Client: The target is a DUF1987 domain-containing protein from Flavobacteriales: MDKLIIEETAQTPFINFDGKSGEMIIRGRSIPEDADQFWLPVLSWFESFMLSPTNTVTIQLDLEYFNISSSKRILFLLYKLNELSEAGSQVKVVWYYKKSDVDMYEVGQDYAYMVKVPFEFVVCKELELADL

The starting minibinder is: MREMTREELIERLEEILYKLENGKEVSVRDFLFVHKVYFEFVEGRNGGTVEPFWSFLLDDDNDIEFIKILLSLLKEEKQ

Consultant: Every structure and outcome here comes from a prediction of the interface, with nothing measured in a lab.

Client: What happens with S27V, D59E and D60E, in the binder's loops?

Consultant: Predicted binding is weaker. D60 hydrogen-bonds to target S69 and forms a salt bridge with K72; the longer glutamate trades both for a bridge to R73. E59 loses its light touch on K72, while V27, like serine, only grazes target I68. Side-chain length may matter here even when charge is preserved.

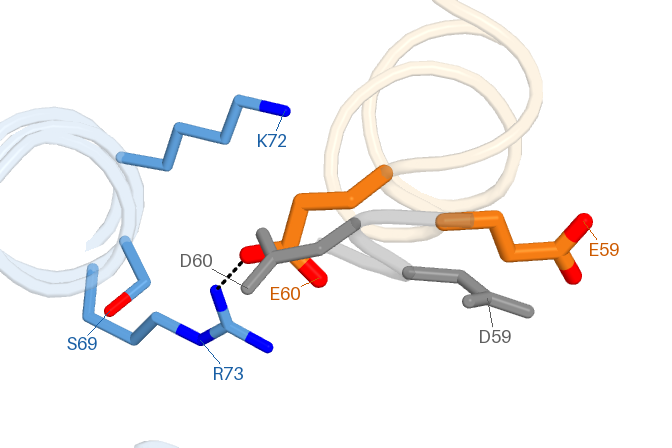
D60E and D59E beside target S69, K72 and R73, with old side chains gray, new ones orange and target residues blue. The close-ups each come from a single predicted structure, whose polar contacts are dashed; the text follows the consensus of the predictions, so the two can differ.

Client: How about V26I in a loop, with P52F and W54M in helix 3?

Consultant: That is a predicted loss. I26 keeps valine's contact with target I68, and position 52 stays off the target. W54 spans target L75, F76 and Y79, but methionine reaches only the last two, so the broad ring may cover this hydrophobic patch better.

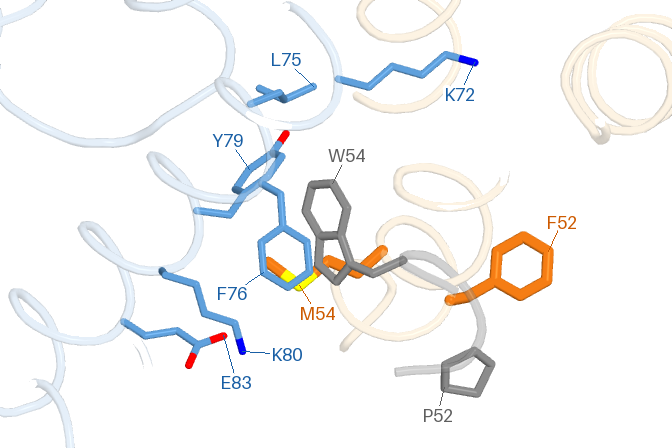
W54M and P52F with target K72, L75, F76 and Y79.

Client: And H35A and F39Q in helix 2, plus D59T?

Consultant: Computed binding goes up, making this variant the incumbent. F39 rests against target Y79 and M114; glutamine keeps the M114 contact and hydrogen-bonds to both Y79 and the M114 backbone. Position 35 moves from target L75 to M114, and T59 gains a backbone hydrogen bond with K72. The added bonds plausibly help, but the whole pose shifts, so no single mutation gets the credit.

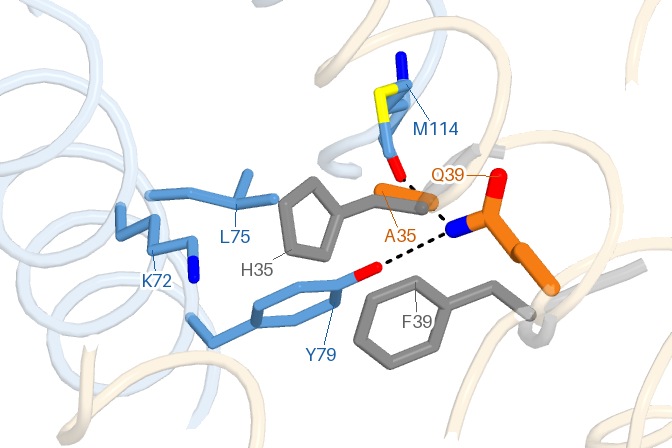
F39Q and H35A with target K72, L75, Y79 and M114.

Client: What do L32M, F53D and D60H do to that incumbent?

Consultant: The modelled interaction gets much weaker. M32 preserves leucine's contacts with target D110 and Y111. However, D53 gives up phenylalanine's packing against target Y79, and H60 loses the S69 hydrogen bond and the R73 salt bridge that aspartate makes in this pose. Either loss could be costly.

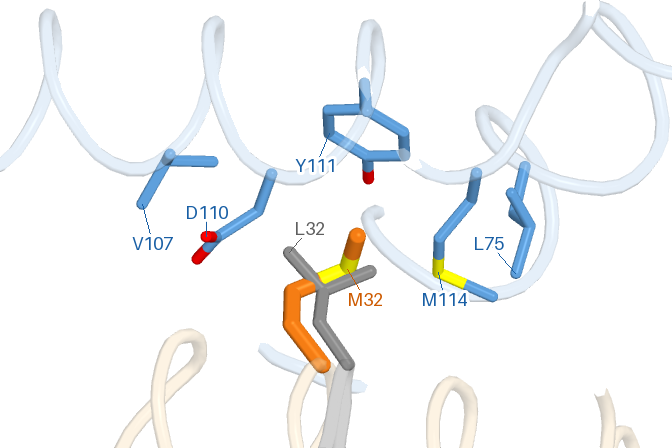
L32M with target V107, D110, Y111 and M114.

Client: What about E40K, F56V and D63E?

Consultant: They are predicted to be harmless, with no clear gain, so the incumbent stays. K40 drops a hydrogen bond to target Y113, and V56 largely lets go of target K72. In helix 4, E63 keeps the K72 salt bridge and adds packing, while binder L57 and N62 also pick up that lysine, perhaps compensating.

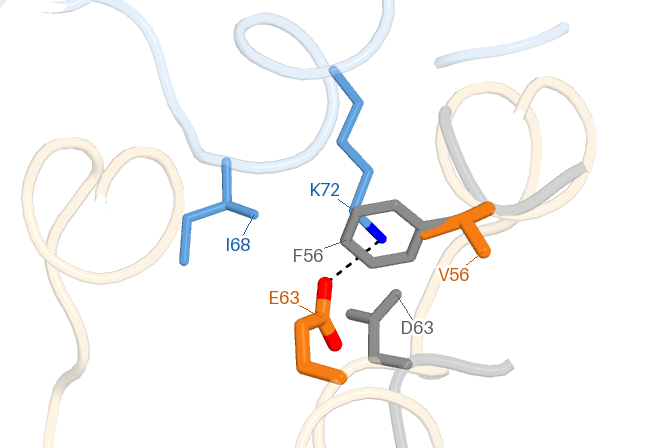
D63E and F56V with target I68 and K72.

Client: How do R2D, R29K and G47P fare?

Consultant: They bring a predicted gain and are carried forward. In helix 2, R29 bridges to target E106 and D110 and lies against V107; lysine pairs with D103 and E106 instead. Either positive side chain complements this acidic patch. Positions 2 and 47 make no lasting target contact, and binder Q39 loses its bond to target Y79, so the contacts leave the gain unexplained.

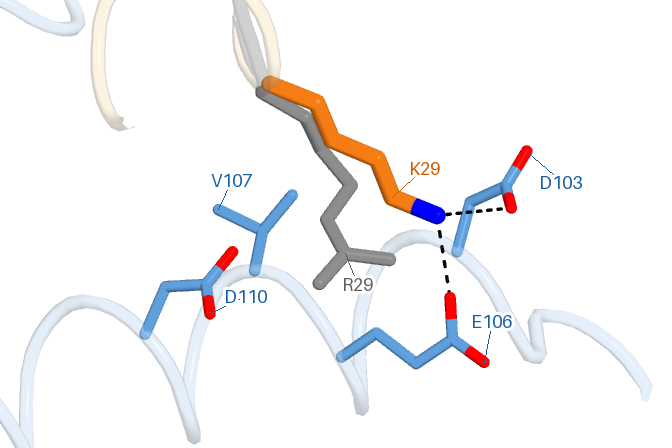
R29K with target D103, E106, V107 and D110.

Client: Suppose helix 2 takes K29R, F31L and K36P?

Consultant: Computed binding goes down. R29 resumes its earlier contacts. F31 lies across target S71, K72 and L75, whereas leucine touches I68 and K72. Proline removes the salt bridge from binder K36 to target D110, keeping only the M114 contact. It may also distort the helix, which would fit binder Q39 losing its hold on M114.

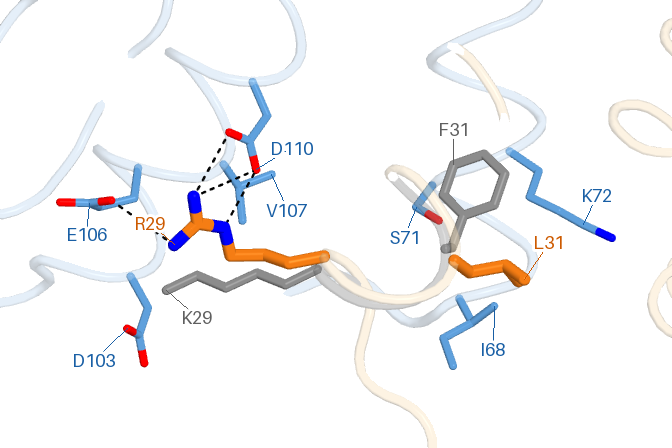
K29R and F31L with target I68, S71, K72, D103, E106 and D110.

Client: What comes of F53M, L57I and L58F in helix 3?

Consultant: A large predicted loss. M53 only brushes target Y79, where phenylalanine packs. L57 covers target L75, F76 and Y79, but isoleucine misses F76. F58 still meets F76 yet loses the backbone hydrogen bond to R73. All three remain hydrophobic, which suggests that this surface is particular about shape.

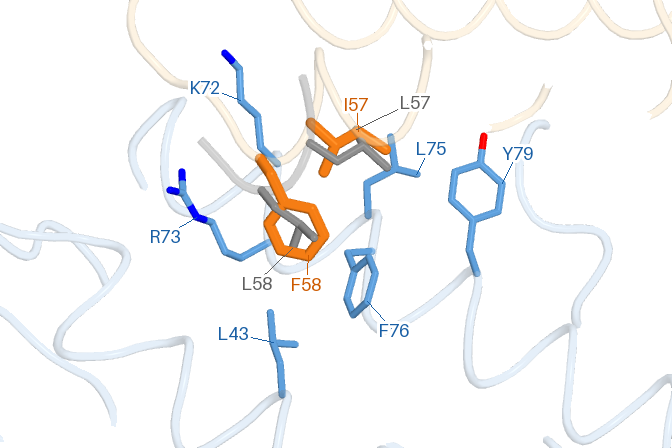
L57I and L58F with target R73, L75, F76 and Y79.

Client: And V26I, K36M and F56Y together?

Consultant: Predicted binding is stronger, and this becomes the incumbent. M36 gives up the salt bridge to target D110 and lies against Y113 and M114, nonpolar partners that may suit methionine. I26 still contacts target I68, and Y56 retains the packing and backbone hydrogen bond with K72. Binder Q39 regains its bond to target Y79, while E40 loses one to Y113. Position 36 changes its contacts most among the three, though its effect isn't isolated.

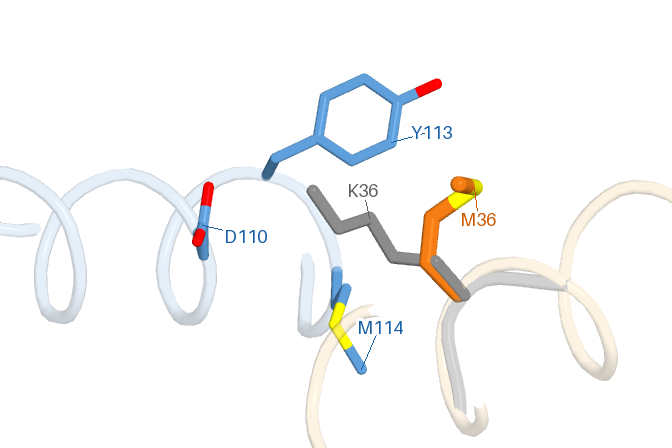
K36M with target D110, Y113 and M114.

Client: What is the effect of M1F, I10L and G44E?

Consultant: The combination is predicted to be harmful. None of the original residues holds a steady target contact, and among the replacements only F1 skims target Y113. Binder L32 loses target M114, but other contacts appear, so the interface offers no clear explanation.

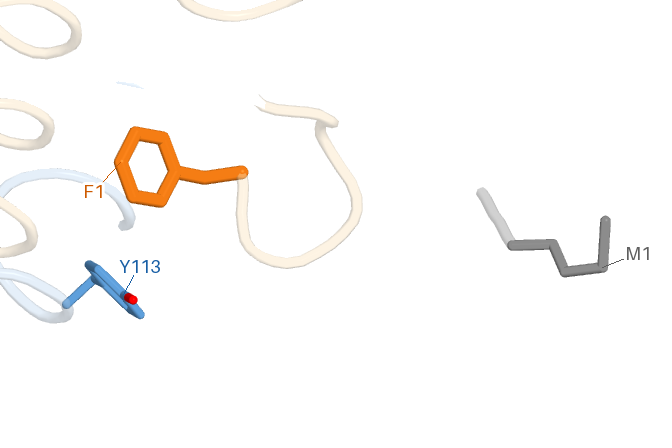
M1F near target Y113, with the old binder laid onto the new pose.

Client: How does helix 2 respond to F31L, L32I and A35N?

Consultant: Computed binding falls sharply. L31 keeps target S71 and K72 but loses I68 and L75. I32 adds target D110 to leucine's Y111 and M114, and N35 brings a polar group near L75, Y79 and M114 while hardly touching them. Binder V28 also loses target F66 and S71. Both variants carrying F31L fare worse, consistent with the larger ring being useful.

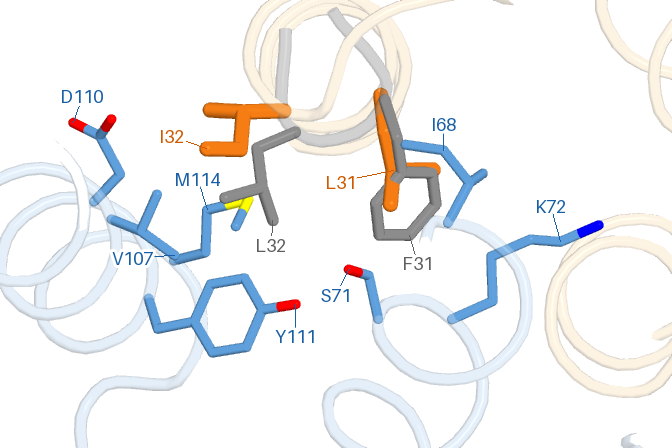
F31L and L32I with target I68, S71, K72, D110, Y111 and M114.

Client: What about A35M, Y56D and L58F?

Consultant: Predicted binding is far weaker. M35 packs against target L75, which alanine only grazes, and F58 adds packing against K72 and R73. But D56 loses tyrosine's hold on K72, despite its complementary charge. Binder F53 loses target Y79, and binder L57 loses L75 and F76, so the bulkier residues may be displacing their neighbours.

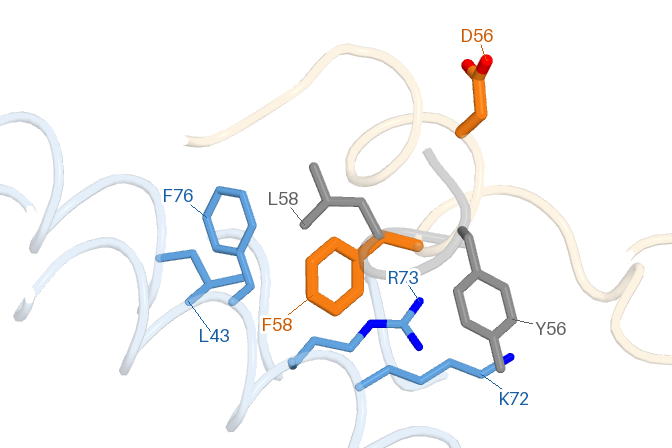
L58F and Y56D with target K72, R73 and F76.

Client: And Q39I, L58F and T59E?

Consultant: The predicted loss is large. Isoleucine touches target Y79 but cannot make glutamine's side-chain hydrogen bonds, and it leaves M114. F58 spreads over target K72, R73 and F76 without the backbone bond to R73, while E59 loses threonine's backbone bond to K72. Every variant with L58F drops steeply, though always alongside other mutations.

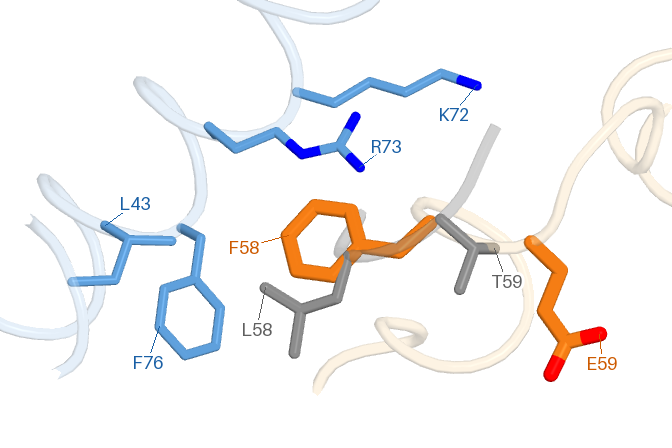
L58F and T59E with target K72, R73 and F76.

Client: What if M36W, Q39I and L57F are combined?

Consultant: The modelled interaction weakens greatly. W36 keeps methionine's partners, target Y113 and M114, while I39 again forfeits both hydrogen bonds. F57 engages target K72 and L75, abandoning F76 and Y79. Binder F31 and F53 lose contacts too, suggesting that the extra bulk disturbs the wider fit.

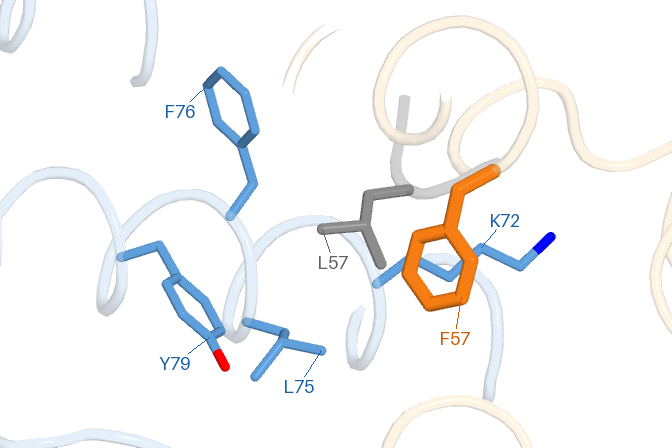
L57F with target K72, L75, F76 and Y79.

Client: How do D30E, A35S and E40K turn out?

Consultant: Computed binding is essentially unchanged, and the incumbent stands. Position 30 stays clear of the target, and S35, like alanine, sits lightly by target L75 and M114. K40 packs against target Y113, which glutamate only brushes. Both variants with E40K are neutral, so the charge there seems unimportant.

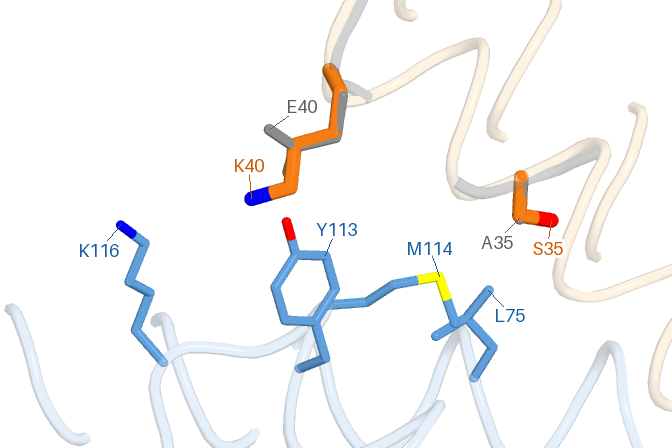
E40K and A35S with target L75, Y113 and M114.

Client: What happens with Q39A, Y56L and T59I?

Consultant: Computed binding goes down a long way. Alanine lacks glutamine's reach and amide group, losing the bonds to target Y79 and the M114 backbone. L56 and I59 both lose their backbone hydrogen bonds with target K72, and binder L57 leaves F76 and Y79. Since the earlier variant with valine at 56 is tolerated, losing that ring is unlikely to be the whole reason.

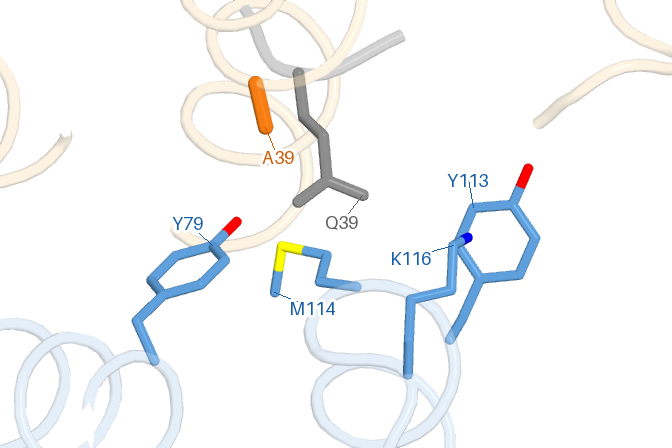
Q39A with target Y79, Y113 and M114.

Client: Which design comes out best overall?

Consultant: The incumbent, carrying R2D, V26I, R29K, H35A, K36M, F39Q, G47P, F56Y and D59T. Its predicted binding is far stronger than the starting design's, and its modelled interface is confident.

Its sequence is: MDEMTREELIERLEEILYKLENGKEISVKDFLFVAMVYQEFVEGRNPGTVEPFWSYLLTDDNDIEFIKILLSLLKEEKQ

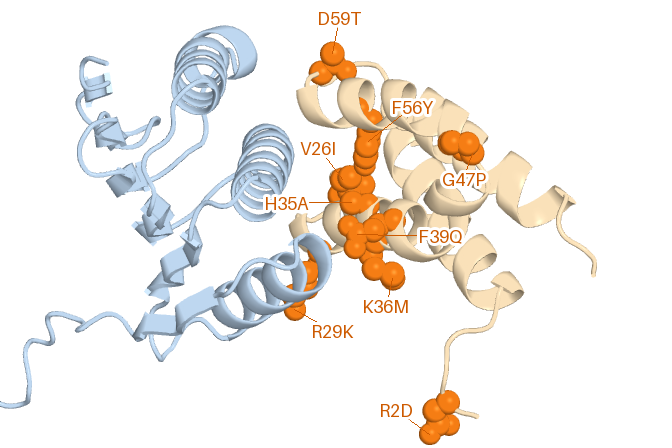
The final complex, with the target pale blue, the binder pale orange and side chains that differ from the start as orange spheres.

Client: So what does this target want from a binder?

Consultant: The predictions favor well-fitted hydrophobic packing supported by specific polar contacts, although the mutations come in groups and individual roles are inferred. Binder I26, V28 and F31 cover the region around target I68, while binder L32 and M36 meet target Y111, Y113 and M114. In helix 3, aromatic F53 and W54 join L57 and L58 over target L75, F76 and Y79.

Among polar positions, they favor binder Q39 bonding to target Y79 and the M114 backbone, and lysine at 29 facing target D103 and E106. Binder Y56, T59 and an acidic residue at 63 hold target K72, while aspartate at 60 engages target S69 and R73. Position 35 suits a small side chain, and 30 and 40 appear tolerant.

The predictions argue against replacing the rings at 31, 53 and 54, putting phenylalanine at 57 or 58, placing proline at 36, or giving up Q39, T59 or D60.